Scientist: The target is the HicA protein from Microbacteriaceae.

Target sequence: MTDATEPLHVSQHHRTTLEHIERHPTTHNLEWNDVIGLLDEIADVREEHDGKFVVKLGEGRIVLTKPKHKDVDEQMVLDLRHLLHNAGYNSEKK

Starting minibinder sequence: MSLRLRRALARLKRLEARYYRERRIYKIEKKRYLSGMAPNTPEYNFHVAMYDRARARYHAARRAYQRQLALYHRLKAAQ

Here is the predicted structure of the unmutated complex.
Amino acid sequence: MTDATEPLHVSQHHRTTLEHIERHPTTHNLEWNDVIGLLDEIADVREEHDGKFVVKLGEGRIVLTKPKHKDVDEQMVLDLRHLLHNAGYNSEKK
Amino acid sequence: MSLRLRRALARLKRLEARYYRERRIYKIEKKRYLSGMAPNTPEYNFHVAMYDRARARYHAARRAYQRQLALYHRLKAAQ
């Protein structure tokens, strides 16, 4: 059970994933399994038959593809950061 | 604790239980959907429908829980 003031339920493990997404400089050690686990807890995630993942969070929508390696690339980190920020997830508030 | 706040907490706990139940069902149906069944069969299409339904129910349960949590916080702050 996450902090009661949070708009969405987020486990402690997934809070670590959020922090990694927000970290500067952009991380290269963010694992796909951690990303998709976080998104499954906070968003509407549909895995398509062609391997794409349609993610809806708040007003945002993004399509992700599982990377060939365990780690997500820098562009995906930036896309996730934007999606999460627009939905009200932010380790750094004003 | 006021009666209104007590009722809100009771409903919050019921919605939390619903959320975890629907989450469990969703995880089961997702696993079945991803099990590698031959596509374009009636069995595959049935499990696609079950996955989509479980996903929608899970998302709805999360939204209902979140709305009640916000209400509970607003009422608690007004005490």

Colleague: The structures and binding effects discussed here are all computed predictions, not measurements.

Scientist: What does H59→Y do in the binder's second helix?

Colleague: H59 rests against target D44. With tyrosine, the binder is less likely to bind, by the model. No reliable bound arrangement emerges, so the cause is unclear, and the starting design remains the parent sequence.

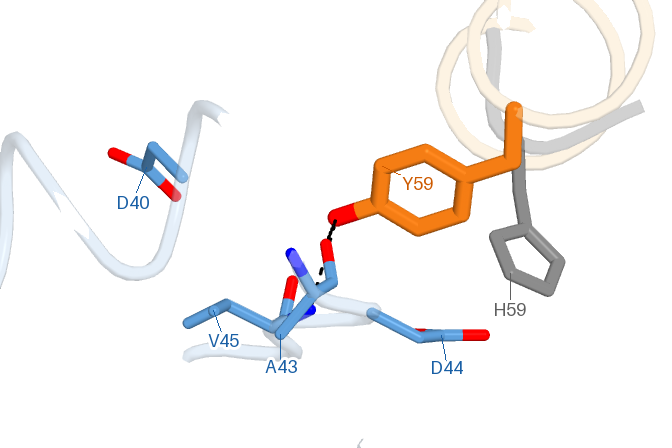
H59→Y near target D40, A43, D44 and V45, with the old side chain gray, the new one orange and target residues blue. Each close-up shows one of several predicted models, with close polar atoms joined by dashes; the text follows the consensus of the predictions, so the two can differ.

Scientist: And R62→W, a turn farther along?

Colleague: Binder R62 lies against target I42 and A43 and hydrogen-bonds to the A43 backbone. The model rates this variant less likely to bind and cannot place it with confidence. A rigid, neutral ring may be a poor substitute for arginine's flexible, charged hydrogen-bond donor.

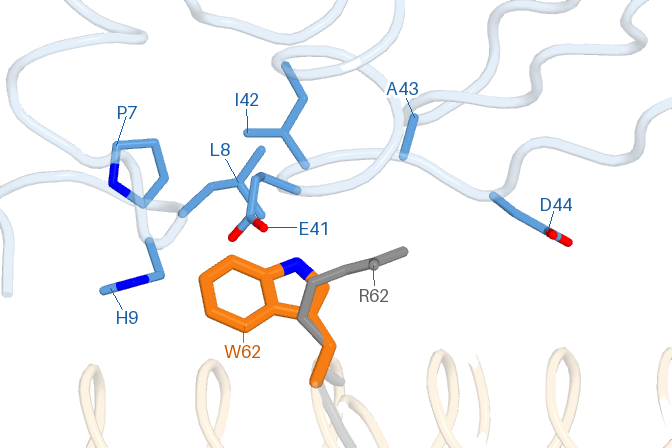
R62→W laid onto the parent's pose, near target L8, E41, I42 and A43.

Scientist: What about L69→R?

Colleague: L69, late in the binder's second helix, only grazes target A4. Binding is predicted to be less likely. The variant's position is uncertain, and so faint an original contact explains little.

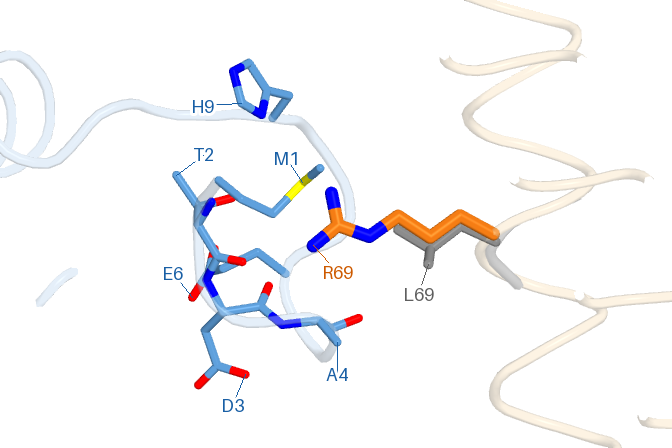
L69→R laid onto the parent's pose, near target M1, D3, A4 and E6.

Scientist: How does L34→F fare in the first helix?

Colleague: Binder L34 sits against target E47. Phenylalanine makes binding less likely, by the model, and leaves no dependable pose. Both side chains are hydrophobic, so the difficulty may be the ring's size or shape.

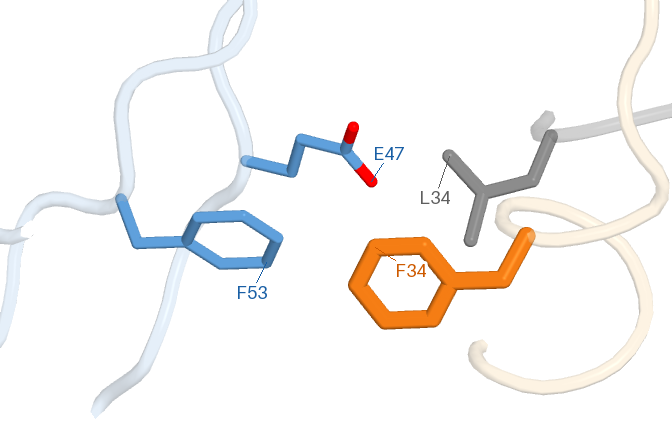
L34→F near target E47 and F53.

Scientist: What happens with Y20→Q + R23→E + Y33→F?

Colleague: Along the binder's first helix, Y20 brushes target M1, R23 forms a salt bridge with target E41, and Y33 hydrogen-bonds to the backbone of target E47. The combination is less likely to bind, by the model, which finds no convincing placement. An acid facing E41 and a missing tyrosine hydroxyl are both plausible costs, but this variant cannot separate them.

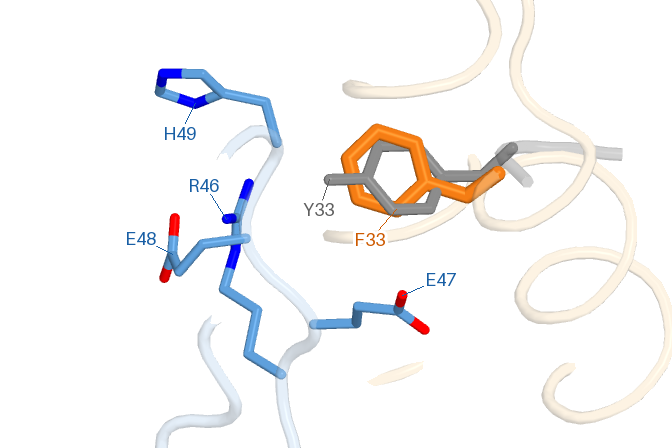
Y33→F laid onto the parent's pose, near target R46, E47, E48 and H49.

Scientist: And L34→Q + D52→Y + H59→N?

Colleague: Binder L34 and H59 touch target E47 and D44, respectively, while binder D52 pairs with the positive charge of target R46. The prediction is a lower likelihood of binding, with the pose unresolved. Tyrosine cannot supply that salt bridge, though any of the replacements could contribute.

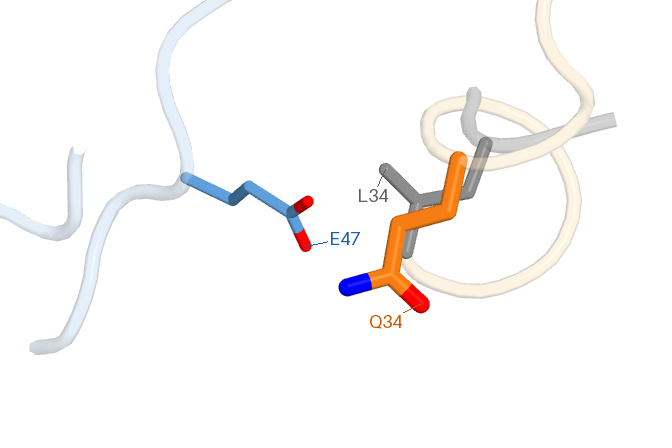
L34→Q laid onto the parent's pose, near target E47.

Scientist: What does H59→R do?

Colleague: It puts a positive side chain where the binder's histidine meets acidic target D44. By the model, this variant is less likely to bind. There is no trustworthy pose to interpret, but an opposite charge near D44 is apparently not enough.

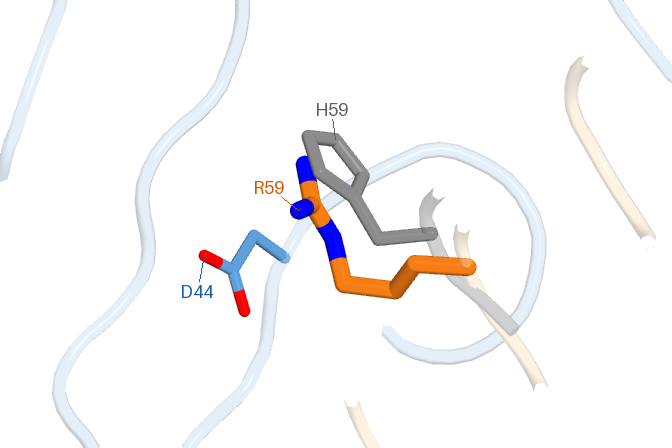
H59→R near target D44.

Scientist: How about Y20→K + D52→E + Y58→F?

Colleague: Binder Y20 lightly touches target M1, D52 bridges to target R46, and Y58 hydrogen-bonds to the backbone of target D40. Binding comes out less likely in the model, and the placement is uncertain. Phenylalanine lacks the hydroxyl and glutamate lengthens the acid's reach, so altered polar contacts may matter, but no single replacement can be blamed.

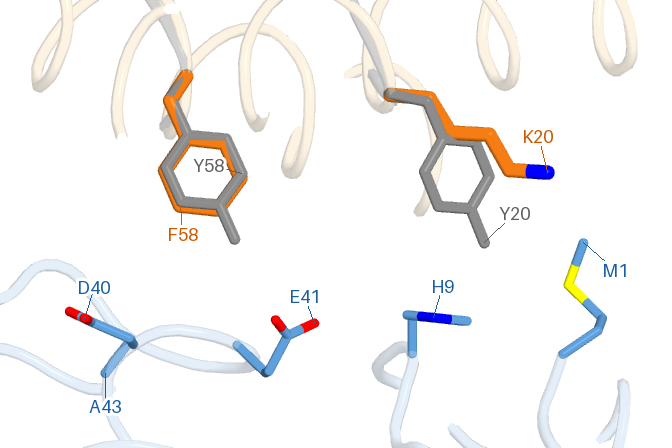
Y58→F and Y20→K laid onto the parent's pose, near target M1, H9, D40 and E41.

Scientist: What about Y58→K?

Colleague: This replaces the same second-helix tyrosine, the one bonded to the backbone of target D40. The variant is far more likely to bind, by the model, and becomes the parent sequence. K58 keeps that hydrogen bond. Elsewhere, binder Y20 gains packing against target H9, while binder R62 loses its bond to the backbone of target A43. Lysine probably suits this spot because it brings a flexible, positive donor to the end of a target helix bearing acidic D40 and E41.

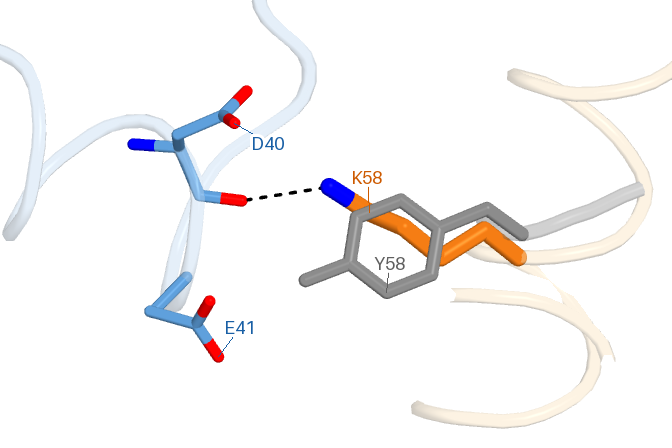
Y58→K near target D40 and E41.

Scientist: With K58 in place, what does R23→Y + Y65→I + L69→R do?

Colleague: In this parent, binder R23 forms a salt bridge with target E41, Y65 lies against target L8, and L69 grazes target E6. The model finds the variant less likely to bind. Y23 only brushes target D40, I65 has no lasting contact, and R69 settles against target H9, which loses a hydrogen bond from binder Y20. The new contact probably fails to offset the losses.

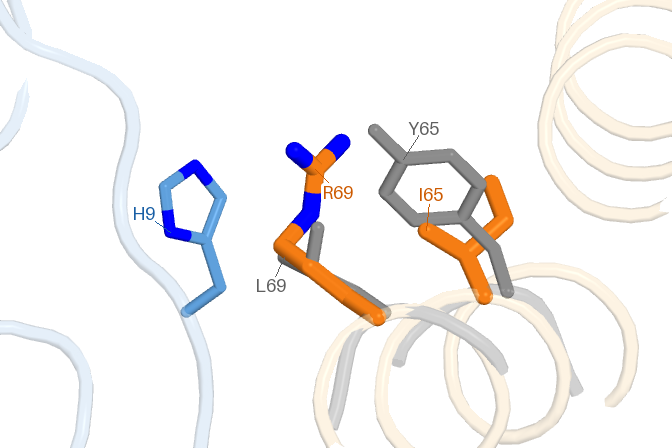
L69→R and Y65→I with target H9, the parent binder laid onto the variant's pose.

Scientist: And H59→F?

Colleague: Binder H59 now makes only glancing contact with target D44. Phenylalanine lowers the predicted likelihood of binding. Its ring packs against target A43 and D44, and binder Y65 gains contact with target P7. However, binder Y20 lets go of target H9, and binder Y44 loses a hydrogen bond to target H49. The extra local packing seems to come at a price elsewhere.

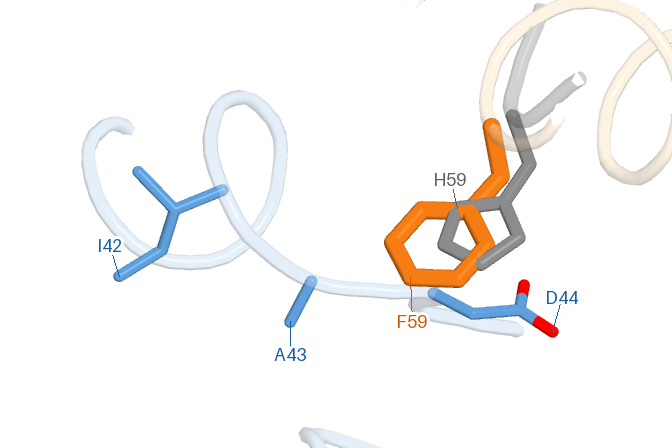
H59→F near target I42, A43 and D44.

Scientist: What comes of H47→N + H59→N + R62→K?

Colleague: Binder H47 has no stable target contact, H59 skims target D44, and R62 hydrogen-bonds to the backbones of target L8 and E41. This variant is less likely to bind, by the model. N47 stays unengaged and N59 hydrogen-bonds to D44, but K62 merely rests against L8. The binder shifts, losing its Y20 contacts with target H9 and the bond from its Y33 backbone to target H49. Lysine may be unable to span two backbone sites as arginine does, although its effect is not isolated.

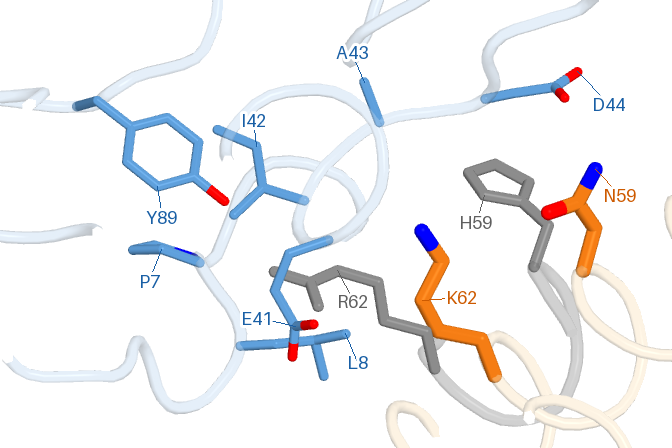
R62→K and H59→N near target L8, E41, I42, A43 and D44.

Scientist: How does R23→K + Y26→E + Q66→N compare?

Colleague: Binder R23 pairs with target E41, Y26 packs against and hydrogen-bonds to target D40, and Q66 brushes target P7 and L8. The variant is about as likely to bind as the parent sequence, by the model, and is not carried forward. K23 keeps the salt bridge, N66 stays peripheral, and E26 puts a negative charge near D40. Binder K30 gains packing against target E47, while the binder's Y33 backbone loses its bond to target H49. Gains and losses may balance, but the contacts do not show why the like charges are tolerated.

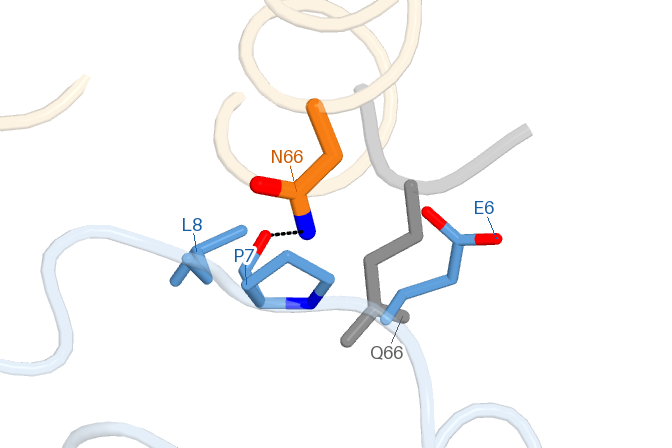
Q66→N near target E6, P7 and L8.

Scientist: What does Y20→E do alone?

Colleague: Binder Y20 both packs against target H9 and hydrogen-bonds to it. With glutamate, binding is far less likely, by the model. E20 finds no steady partner, binder Y19 and Y65 lose their packing against target L8, and Y65 meets H9 instead. The ring may help organize contacts with the target's N-terminal loop, whose acidic residues could also disfavor another negative charge.

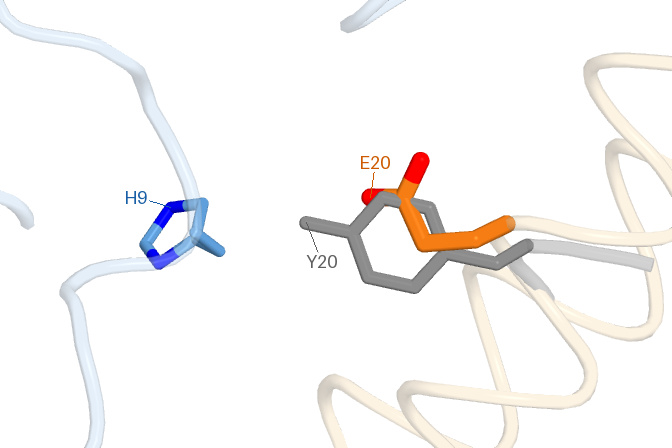
Y20→E near target H9.

Scientist: And Y33→L?

Colleague: Binder Y33 hydrogen-bonds to the backbone of target E47 and lies against target H9's more distant counterpart, H49, which it also bonds through its own backbone. The model makes the leucine variant far less likely to bind and gives it no reliable pose. Leucine has neither the flat ring nor the hydroxyl, suggesting that hydrophobic bulk alone is insufficient here.

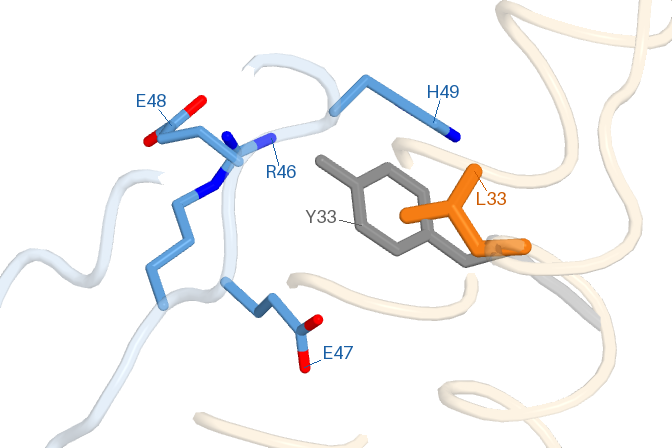
Y33→L laid onto the parent's pose, near target R46, E47, E48 and H49.

Scientist: What happens with E16→H + R32→L + H59→Y?

Colleague: Binder E16 grazes target L8, R32 has no consistent target contact, and H59 skims target D44. Together the replacements make binding far more likely, by the model, and all join K58 in the parent sequence.

H16 nestles against target M1, D3 and A4 and hydrogen-bonds to the backbone and side chain of target T2. Y59 packs against target A43, D44 and L57 and bonds to the backbone of target G58. L32 stays unengaged. Binder L12 gains contact with target T5, and binder Y51 and K58 gain bonds to the backbones of target V45 and E41, respectively. The binder gives up its Y20 contacts with target H9 and its Y33 backbone bond to target H49.

Histidine may suit the acidic N-terminal loop better than glutamate does, and tyrosine offers a hydroxyl that F59 lacks. Still, H59→Y alone lowers predicted binding in the starting design, so any benefit from it seems to depend on context, and no one replacement earns the credit.

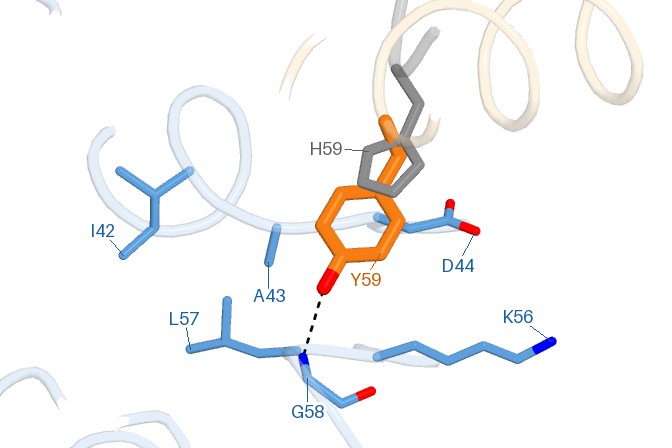
H59→Y near target A43, D44, L57 and G58.

Scientist: On this parent sequence, what about Y33→N?

Colleague: Binder Y33 now hydrogen-bonds to the target's E47 backbone and to target H49, while also packing against H49. Asparagine leaves the binder far less likely to bind, by the model. N33 holds no steady contact, binder Y51 loses its contacts with target R46 and E47, and binder R55 loses its bond to the backbone of target V45. Asparagine is polar but probably too short, loosening the hold along this target strand.

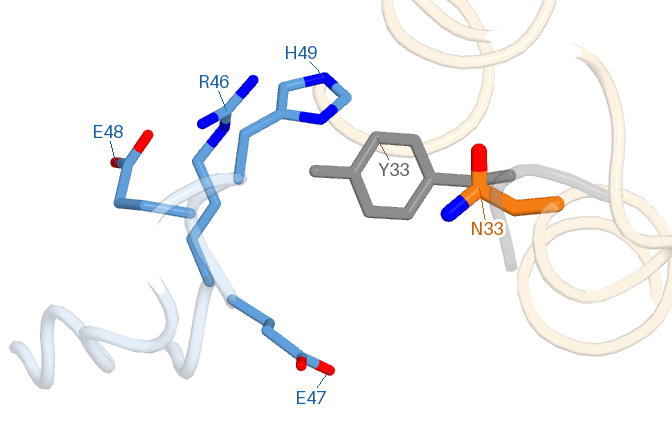
Y33→N near target R46, E47, E48 and H49.

Scientist: And D52→E by itself?

Colleague: D52, in the binder's second helix, forms the salt bridge with target R46. The variant is predicted to be far less likely to bind. E52 keeps the bridge, but binder Y51 no longer packs against R46, and binder Y51 and R55 both lose bonds to the backbone of target V45. The extra methylene probably preserves the charge pair at the expense of the geometry around it.

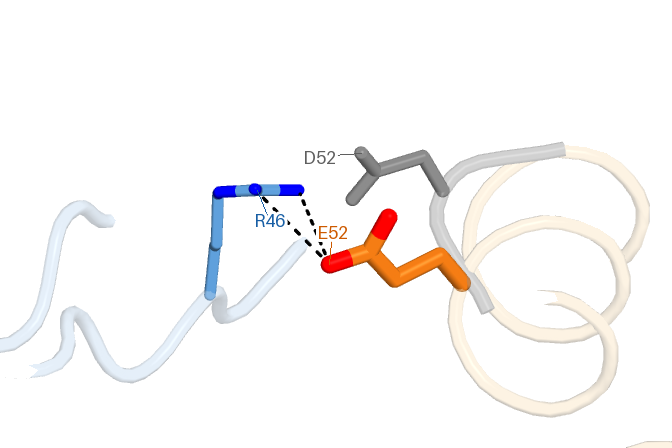
D52→E near target R46.

Scientist: What does Y33→F do on its own?

Colleague: It removes only the hydroxyl from the binder tyrosine that engages target E47 and H49. By the model, binding is far less likely. F33 keeps no stable contact despite its ring. Binder H16 also loses a bond to target T2, R55 its bond to the target's V45 backbone, and Y59 its packing against target L57. Taken with leucine and asparagine, this suggests that the position needs a hydroxyl held at the reach of an aromatic ring.

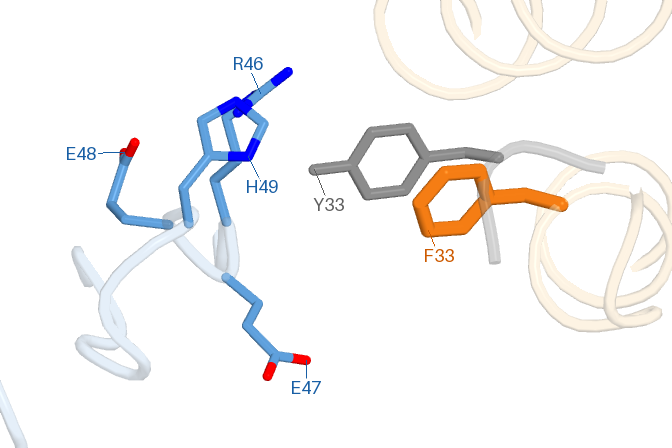
Y33→F near target R46, E47, E48 and H49.

Scientist: Which sequence ranks highest overall?

Colleague: The one carrying E16→H + R32→L + Y58→K + H59→Y. It has a confidently predicted interface and is far more likely to bind than the starting design, by the model.

Final sequence: MSLRLRRALARLKRLHARYYRERRIYKIEKKLYLSGMAPNTPEYNFHVAMYDRARARKYAARRAYQRQLALYHRLKAAQ

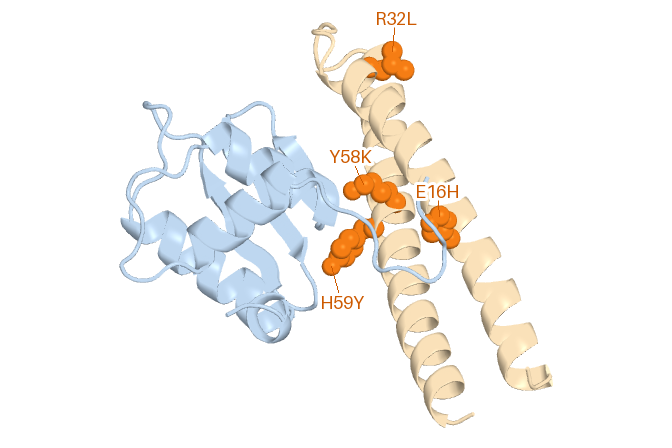
The final complex, with the target pale blue, the binder pale orange and the side chains that differ from the start as orange spheres.

Scientist: What does this target want from a binder?

Colleague: The predictions favor precisely placed polar side chains along the target strand from D44 to E48. The clearest cases are tyrosine at binder position 33, reaching target E47 and H49, and the short aspartate at 52, pairing with target R46 while binder Y51 and R55 bond to the strand's backbone. At the target's acidic helix, they favor positive donors: lysine at binder position 58 for the backbone of D40 and E41, and probably arginine or lysine at 23 for the E41 side chain.

In the favored design, binder H16, Y19, Y20 and Y65 hold the target's N-terminal loop, and binder Y59 reaches target L57 and G58, though H16 and Y59 are supported only as part of a combination. The predictions also favor keeping binder L34, R62 and L69 over the replacements tried. They argue against an acid at 20, a longer acid at 52, or the loss of tyrosine at 33, even when the replacement looks conservative.